# Substitutions in a minibinder against mouse tRNA-specific adenosine deaminase 2

The target is mouse tRNA-specific adenosine deaminase 2, a subunit of the enzyme that converts adenosine to inosine in tRNA anticodons.

Target sequence: MEEKVESTTTPDGPCVVSVQETEKWMEEAMRMAKEALENIEVPVGCLMVYNNEVVGKGRNEVNQTKNATRHAEMVAIDQVLDWCHQHGQSPSTVFEHTVLYVTVEPCIMCAAALRLMKIPLVVYGCQNERFGGCGSVLNIASADLPNTGRPFQCIPGYRAEEAVELLKTFYKQENPNAPKSKVRKKDCQKS

Starting binder sequence: MSEMEDYAYEMLEETEDENDRRLLRRAIRMVKKYANDPKKYKEALLYSGELPARILIQQRLNQ

The predicted pose of the binder on its target:
């Protein structure tokens, strides 16, 4: 019997997730965040889980792709869409029953995308103080935005201190510890 | 102080589609115009996030 993380209630009540599965998925998301850090990306990792199956994974690819929209959540959305196509499934059916597990509070853009896809629940680690769209800067998740999909629930705080430490490490790494020395010469002065 | 402006410019540098670029430039102008107006600044932030999200999701669903 699976253990529930949140009380089930309701008419079409809130999504229910088990404690054990949450711990498992968030641990994997943290591992992906660490991989992003190792690849000189903002250390955010995430999983999208549908019917107890990972249907999409993402970590930040902003630096790799030179595309500021390639946050972990957007990468994962693309993978779920590919999964839907490959399995003959409607995206709306899949996303509306999918839980996002992510190490950092989704930014304003990603929160809007999650609403548009009508994901019902996001479990996240630390707050995104600079651009957070689930309460830190704006609360897109719960806002009255009738033309932007559907609100979603958030469960914040999972392993938040670890996630913060990864972010701190990344922002201290504005030096050339990666083998891309040519870029470093142009950045020798910040003024 | 204008970290959101820097983020939006970075998005523009990495975006090649002309319609997306036009809308991103509009978002940047709103963030800059309302930087010192707390109420309108939050509206500008919403637009600068929602618009790219809507464009990207629409493009993906049309594939």
């Amino acid at each position: 019997m699976e253990e529930k993380v949140e009380s089930t209630t309701t008419p079409d009540g809130p999504c229910v997730v088990s404690v054990q599965e949450t711990e498992k998925w968030m641990e994997e998301a943290m591992r992906m965040a660490k991989e992003a850090l190792e690849n000189i990306e903002v250390p955010v990792g995430c999983l999208m889980v549908y019917n107890n199956e990972v249907v999409g994974k993402g970590r930040n690819e902003v630096n790799q792709t030179k595309n500021a929209t390639r946050h972990a959540e957007m990468v994962a959305i693309d993978q779920v869409l590919d999964w839907c196509h490959q399995h003959g499934q409607s995206p709306s059916t899949v996303f509306e029953h999918t839980v996002l597990y992510v190490t950092v509070e989704p930014c304003i853009m990603c929160a809007a995308a999650l609403r548009l896809m009508k994901i019902p629940l996001v479990v996240y680690g630390c707050q995104n103080e600079r651009f957070g769209g689930c309460g830190s800067v704006l609360n897109i998740a719960s806002a009255d935005l009738p033309n932007t999909g559907r609100p979603f629930q958030c469960i914040p705080g999972y392993r938040a201190e670890e996630a913060v430490e990864l972010l701190k490490t990344f922002y201290k790494q504005e030096n050339p510890n990666a083998p891309k020395s040519k870029v470093r010469k142009k950045d020798c002065q910040k003024s | 102080m204008s970290e959101m402006e820097d983020y939006a410019y970075e998005m523009l540098e990495e975006t090649e589609d002309e319609n997306d670029r036009r809308l991103l430039r509009r978002a940047i102008r709103m963030v800059k115009k309302y930087a010192n107006d707390p109420k309108k600044y939050k509206e500008a932030l919403l637009y600068s996030g929602e618009l790219p999200a809507r464009i990207l999701i629409q493009q993906r669903l049309n594939q």

The site combines a hydrophobic helical surface, including Met74, Ile77, Met109, Ala112, Ala113 and Met117, with loops carrying Asn67, Ala68, Phe131, Leu145 and Thr148. The 63-residue binder meets it with helices 1 and 3. Every residue numbered above 63 here belongs to the target.

All structures and binding effects below are inferred by computation, not observed. Each mutant is made from and compared with the working design, the best so far.

## Mutant 1: glutamate 50 to arginine, proline 52 to valine

On helix 3, Glu50 touches target Ala112 and hydrogen-bonds to Thr148, while Pro52 rests on Met109. Is the binder improved by these substitutions?

Prediction: It appears so, greatly, and both carry forward. The binder shifts, and Arg50 reaches Leu145 and hydrogen-bonds to Thr148 and the Pro146 backbone. Val52 stays on Met109. Removing a negative charge from hydrophobic surroundings may help, as may removing proline from a helix, but the effects are not separated.

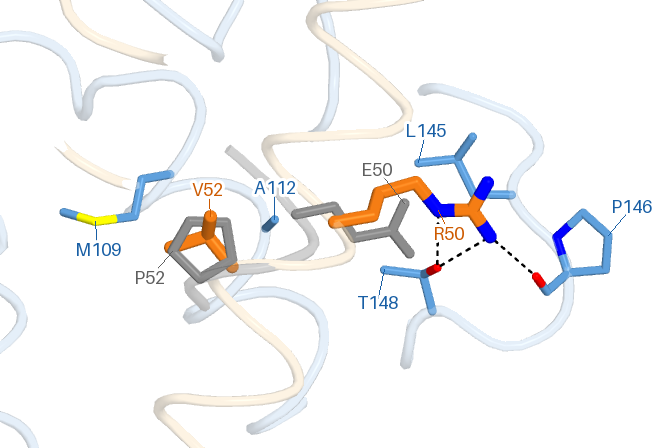
Glutamate 50 to arginine and proline 52 to valine (old side chains gray, new orange), with target Met109, Leu145, Pro146 and Thr148 (blue). These views use one predicted model apiece and draw its polar contacts as dashes; the text goes by what most predictions agree on, which may be fewer bonds.

## Mutant 2: glutamate 13 to tyrosine, alanine 53 to methionine

Glu13, on helix 1, forms a salt bridge with target Lys182. Ala53, on helix 3, sits against Ala112 and Ala113. Is this pair tolerated without loss of affinity?

Prediction: No, much affinity is lost. Tyr13 touches Lys185, Met53 meets Met74, Met109 and Ala112, and binder Met4 and Tyr7 leave Phe131. Methionine may be too large for this close approach, though the lost salt bridge could also matter.

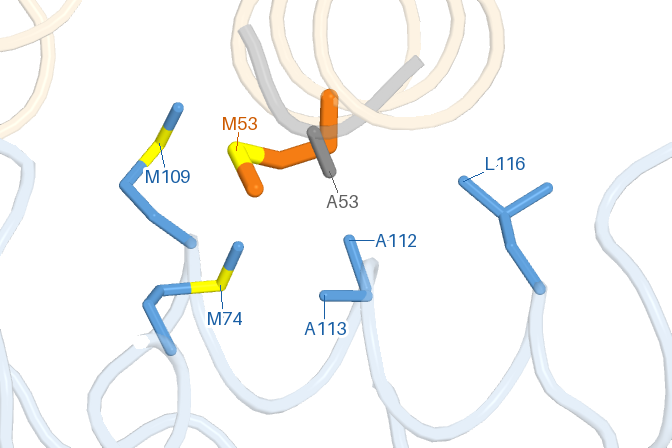
Alanine 53 to methionine, with target Met74, Met109, Ala112 and Ala113.

## Mutant 3: glutamate 10 to threonine, alanine 53 to aspartate

Glu10, on helix 1, hydrogen-bonds to target Asn67 and pairs with Lys182. Ala53 faces Ala112 and Ala113. True or false: these substitutions change binding very little.

Prediction: False; binding deteriorates sharply. No reliable bound arrangement emerges, so the new contacts are unknown. Burying aspartate's charge against two alanines is a plausible cause, although it is not tested alone.

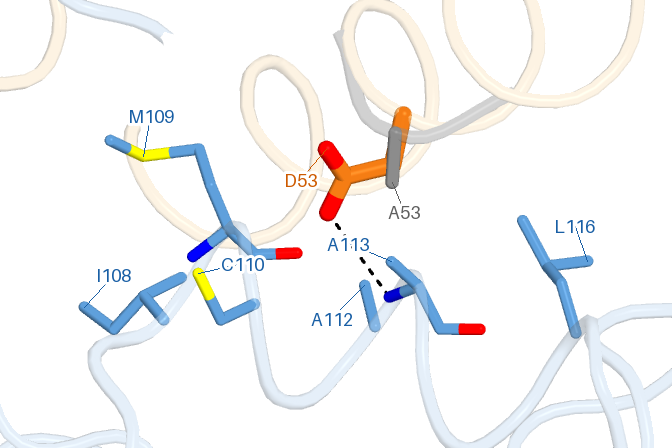
Alanine 53 to aspartate, with target Met109, Ala112 and Ala113.

## Mutant 4: arginine 50 to asparagine, isoleucine 57 to phenylalanine

Arg50 hydrogen-bonds to target Pro146 and Thr148. Further along helix 3, Ile57 nestles among Ile77, Ala113, Leu116 and Met117. In which direction does this pair push binding?

Prediction: Steeply downward. The binder cannot be placed with confidence. A rigid aromatic ring may overfill the space that isoleucine occupies, though Asn50 could contribute.

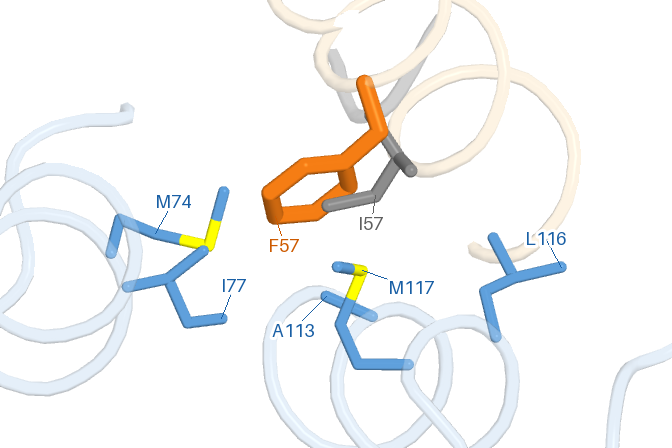
Isoleucine 57 to phenylalanine, with target Ile77, Ala113, Leu116 and Met117.

## Mutant 5: tyrosine 7 to histidine, methionine 11 to tyrosine

On helix 1, Tyr7 contacts target Ala68, Cys107, Met109 and Phe131 and hydrogen-bonds to His71. Met11 grazes Thr69. Should we expect binding to stay intact or change?

Prediction: It changes, much for the worse. His7 hydrogen-bonds to His71 and the Ala68 backbone, but both it and Met4 lose Phe131. Tyr11 finds no lasting partner. The pair may disturb how helix 1 sits, but the contacts do not identify which substitution is responsible.

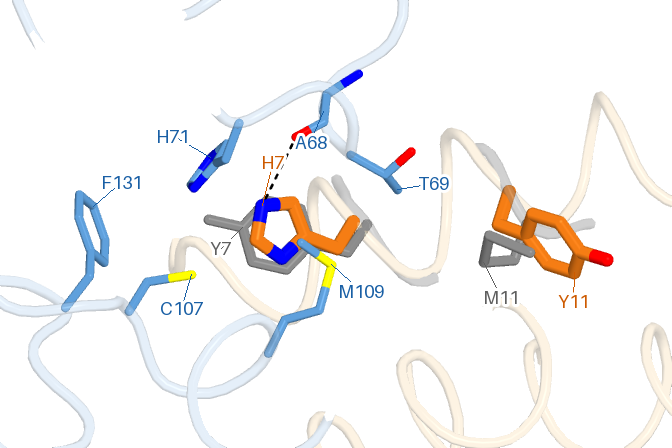
Tyrosine 7 to histidine and methionine 11 to tyrosine, with target Ala68, His71 and Phe131.

## Mutant 6: methionine 1 to glutamine, leucine 61 to isoleucine

The terminal Met1 touches target Arg184, and Leu61, late in helix 3, brushes Leu81. Is the binder improved by this pair?

Prediction: It appears not; binding is about the same. Gln1 has no stable contact, and Ile61 only skims Leu81 and Met117. Both positions seem peripheral.

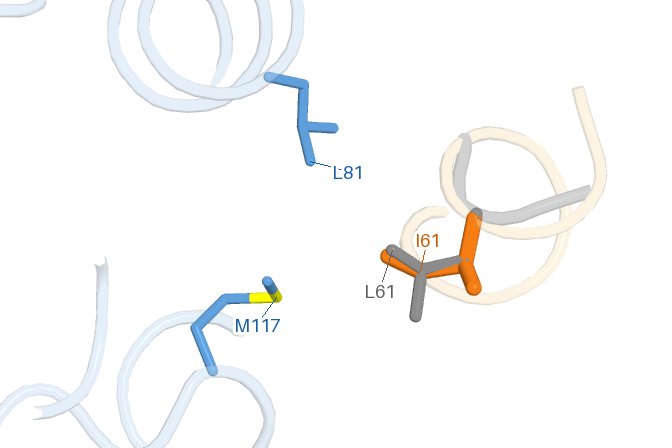
Leucine 61 to isoleucine, with target Leu81 and Met117.

## Mutant 7: aspartate 6 to methionine, glutamate 14 to arginine

On helix 1, Asp6 hydrogen-bonds to target Ser181, and Glu14 to Asn67. Are these substitutions tolerated without loss of affinity?

Prediction: Yes, and affinity even improves, so both join the working design. Met6 grazes Ala68, Arg14 lies against Asn67, and Glu10 gains a hydrogen bond to the Ala68 backbone. Removing two negative charges from this acidic helix may help it settle against the target loop.

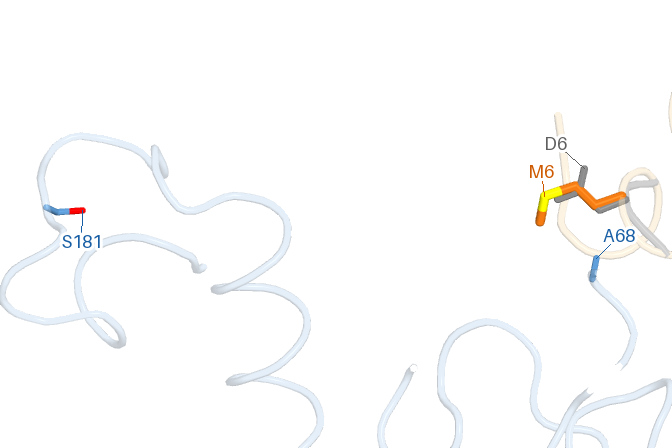
Aspartate 6 to methionine, with target Ala68 and Ser181.

## Mutant 8: lysine 42 to leucine, arginine 50 to glutamine

On helix 3, Lys42 leans on target Leu138, while Arg50 touches Leu145 and hydrogen-bonds to Asn147 and Thr148. True or false: this pair changes binding very little.

Prediction: True. Leu42 keeps the Leu138 contact, and Gln50 keeps the bond to Thr148. Neither positive charge seems essential.

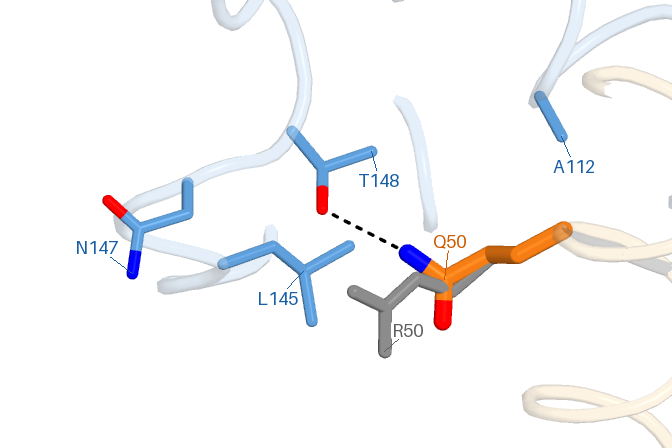
Arginine 50 to glutamine, with target Leu145, Asn147 and Thr148.

## Mutant 9: methionine 1 to proline, arginine 14 to histidine

Met1 now has no lasting target contact, and Arg14 rests on Asn67. In which direction do these substitutions push binding?

Prediction: Nowhere; it stays roughly put. Pro1 remains free, and His14 only brushes Asn67, suggesting that close packing at position 14 adds little.

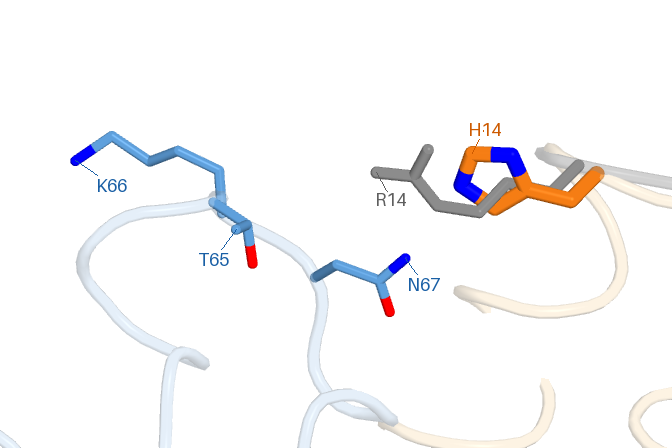
Arginine 14 to histidine, with target Thr65, Lys66 and Asn67.

## Mutant 10: leucine 46 to valine, glycine 49 to alanine

On helix 3, Leu46 contacts target Leu138, Ile140 and Leu145, while Gly49 skims Ile108, Met109 and Ala112. Should we expect this pair to leave binding intact or change it?

Prediction: Leave it intact. Val46 gives up Leu138, and the new methyl group of Ala49 meets Ile108. A small hydrophobic loss and gain may cancel, or both may be unimportant.

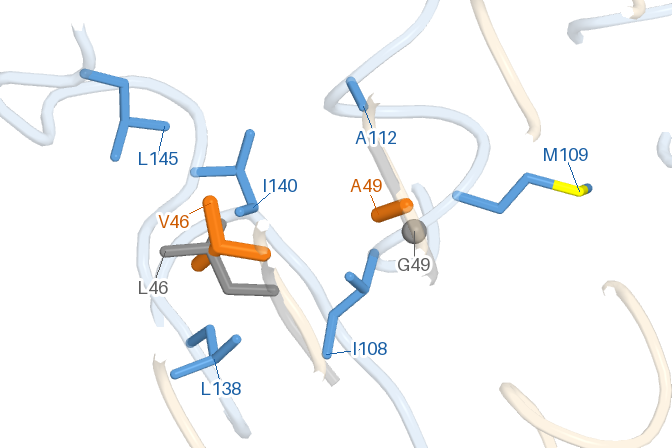
Leucine 46 to valine and glycine 49 to alanine, with target Ile108, Leu138, Ile140 and Leu145.

## Mutant 11: tyrosine 7 to phenylalanine, arginine 14 to glutamine

Tyr7 sits among target Ala68, Met109 and Phe131 and hydrogen-bonds to His71. Arg14 touches Asn67. Is the binder improved by these substitutions?

Prediction: It appears not; little changes. Phe7 keeps those neighbours and adds Cys107, while Gln14 grazes Asn67 and Thr69. Phenylalanine lacks tyrosine's hydroxyl, so the His71 hydrogen bond looks dispensable.

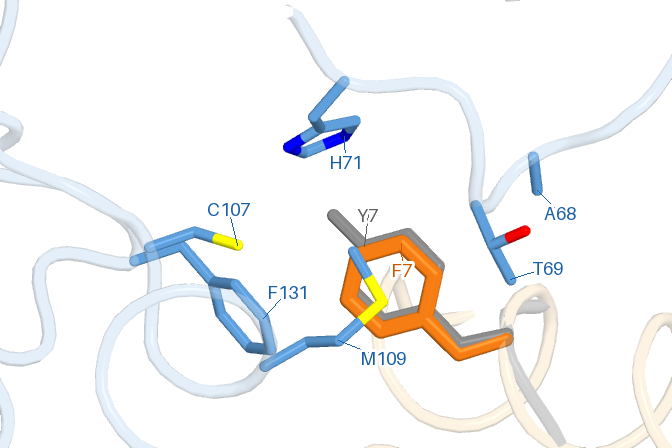
Tyrosine 7 to phenylalanine, with target His71, Cys107, Met109 and Phe131.

## Mutant 12: glutamate 10 to histidine, isoleucine 57 to valine

Glu10 lies along target Asn67 to Thr69, bonding to the Ala68 backbone. Ile57 contacts Ile77, Ala113 and Met117. Is this pair tolerated without loss of affinity?

Prediction: Yes, with affinity essentially unchanged. His10 preserves the backbone bond, and Val57 trades Ile77 for Leu116. A smaller branched side chain apparently fits where phenylalanine may not.

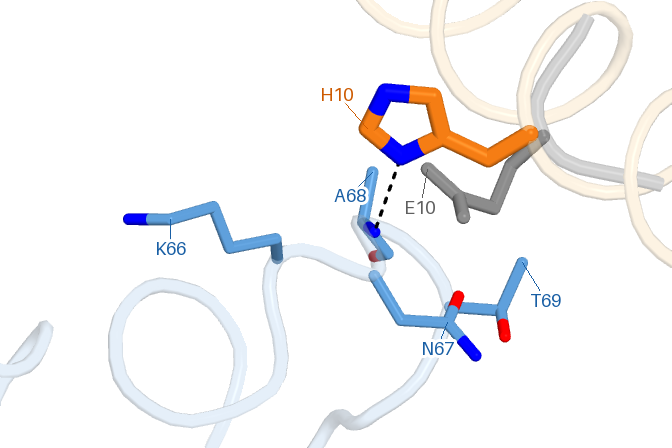
Glutamate 10 to histidine, with target Asn67, Ala68 and Thr69.

## Mutant 13: tyrosine 7 to glutamine, leucine 46 to alanine

Tyr7 meets target Ala68, His71, Met109 and Phe131. Leu46 covers Leu138, Ile140 and Leu145. True or false: these substitutions change binding very little.

Prediction: True. Gln7 touches Thr69 and Met109 and hydrogen-bonds to His71 and the Ala68 backbone, while Ala46 makes only faint contacts. Neither large side chain seems required, though opposing effects could be hidden.

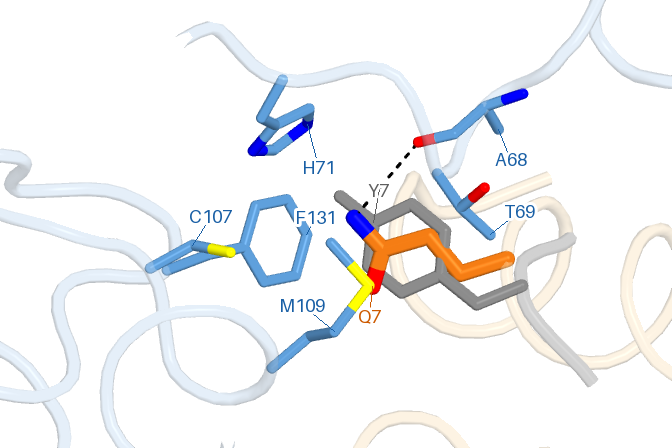
Tyrosine 7 to glutamine, with target Ala68, Thr69, His71 and Met109.

## Mutant 14: methionine 11 to leucine, arginine 54 to isoleucine

Met11 rests on target Thr69, and Arg54, on helix 3, just reaches Leu116. In which direction does this pair push binding?

Prediction: Neither way to any real degree. Leu11 loses steady contact, while Ile54 settles on Leu116. That hydrophobic pairing brings no net gain, perhaps because both positions lie at the margin of the interface.

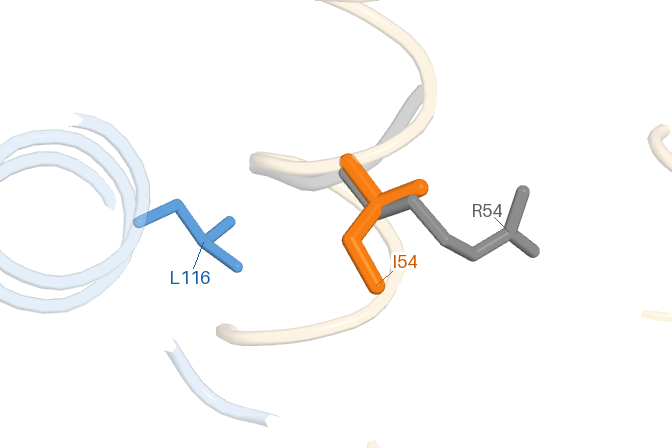
Arginine 54 to isoleucine, with target Leu116.

## Mutant 15: leucine 45 to methionine, arginine 50 to leucine

On helix 3, Leu45 touches target Ile108 and Phe131, while Arg50 hydrogen-bonds to Asn147 and Thr148. Should we expect binding to stay intact or change?

Prediction: It stays intact. Met45 retains Ile108, and Leu50 lies against Ala112 and Thr148 without hydrogen bonds. This suggests that any benefit at position 50 owes more to removing glutamate than to arginine's bonds.

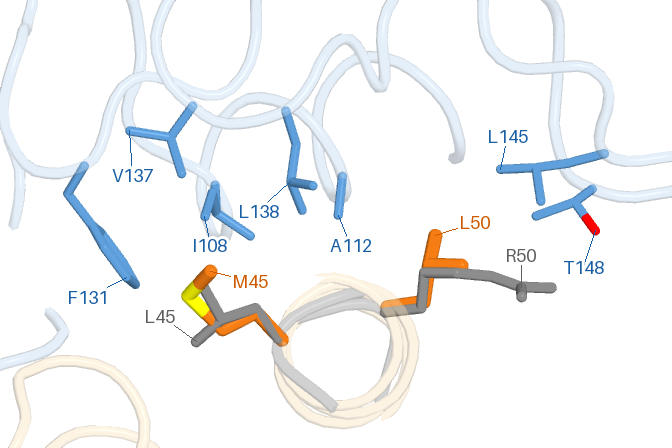
Leucine 45 to methionine and arginine 50 to leucine, with target Ile108, Ala112, Phe131 and Thr148.

## Mutant 16: tyrosine 7 to glutamine, glutamate 10 to serine

Tyr7 hydrogen-bonds to target His71 and touches Ala68, Met109 and Phe131. Glu10 bonds to the Ala68 backbone. Is the binder improved by this pair?

Prediction: It appears so, slightly, and both carry forward. Gln7 contacts Ala68, Thr69, Met109 and Phe131, while Ser10 touches Asn67 and keeps the backbone bond. Two smaller, neutral polar residues may suit this loop together, but the contacts do not clearly explain the gain.

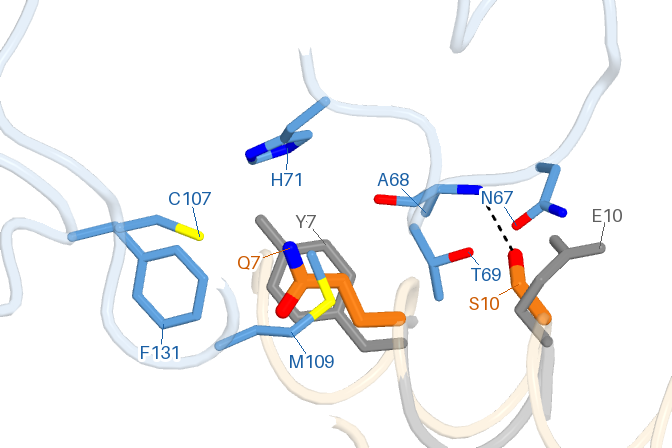
Tyrosine 7 to glutamine and glutamate 10 to serine, with target Asn67, Ala68, Met109 and Phe131.

## Mutant 17: serine 10 to isoleucine, arginine 54 to serine

Ser10 touches target Asn67 and bonds to the Ala68 backbone, while Arg54 grazes Leu116. Are these substitutions tolerated without loss of affinity?

Prediction: Yes, with affinity about the same. Ile10 keeps only Asn67, and Ser54 still skims Leu116. Gln7 picks up a hydrogen bond to the Ala68 backbone, which may compensate for the one lost.

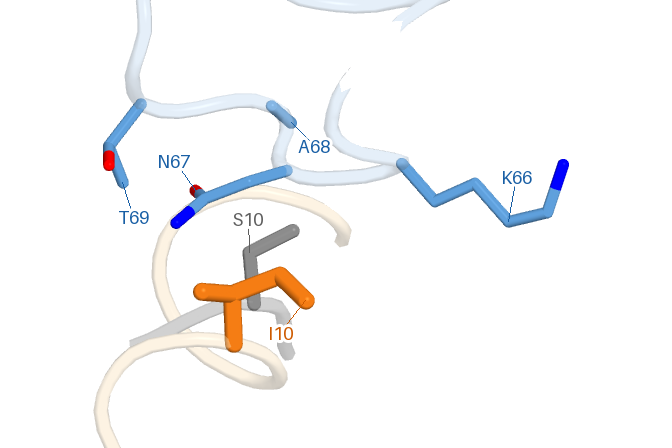
Serine 10 to isoleucine, with target Asn67, Ala68 and Thr69.

## What this target wants from a binder

The best design overall is mutant 16, predicted to bind far better than the start. It carries Met6, Gln7, Ser10, Arg14, Arg50 and Val52.

Final binder sequence: MSEMEMQAYSMLERTEDENDRRLLRRAIRMVKKYANDPKKYKEALLYSGRLVARILIQQRLNQ

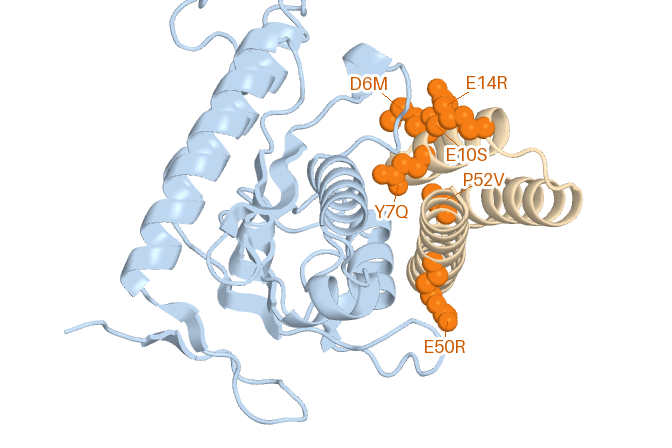
The final complex, with the target pale blue, the binder pale orange and side chains that differ from the start as orange spheres.

The predictions favor a compact hydrophobic face on helix 3: alanine at 53 against target Ala112 and Ala113, and isoleucine or valine at 57 against Ala113 and Met117. Binder Val52 and Leu56 cover Met109, Met4 meets Phe131, and Arg60 forms a salt bridge with Asp78, although positions 4, 56 and 60 are never varied. Positions 45 and 46 accept other nonpolar residues, and position 50 accepts arginine, glutamine or leucine.

On helix 1, the predictions favor less negative charge facing the target's Asn67 loop, with a slight preference for glutamine at 7 together with serine at 10. Positions 1, 42, 54 and 61 tolerate the replacements tried.

The predictions argue against bulk or negative charge at 53, an aromatic ring at 57, histidine at 7 combined with tyrosine at 11, and glutamate at 50 combined with proline at 52. Because every mutant carries two substitutions, each lesson about a single position remains an inference.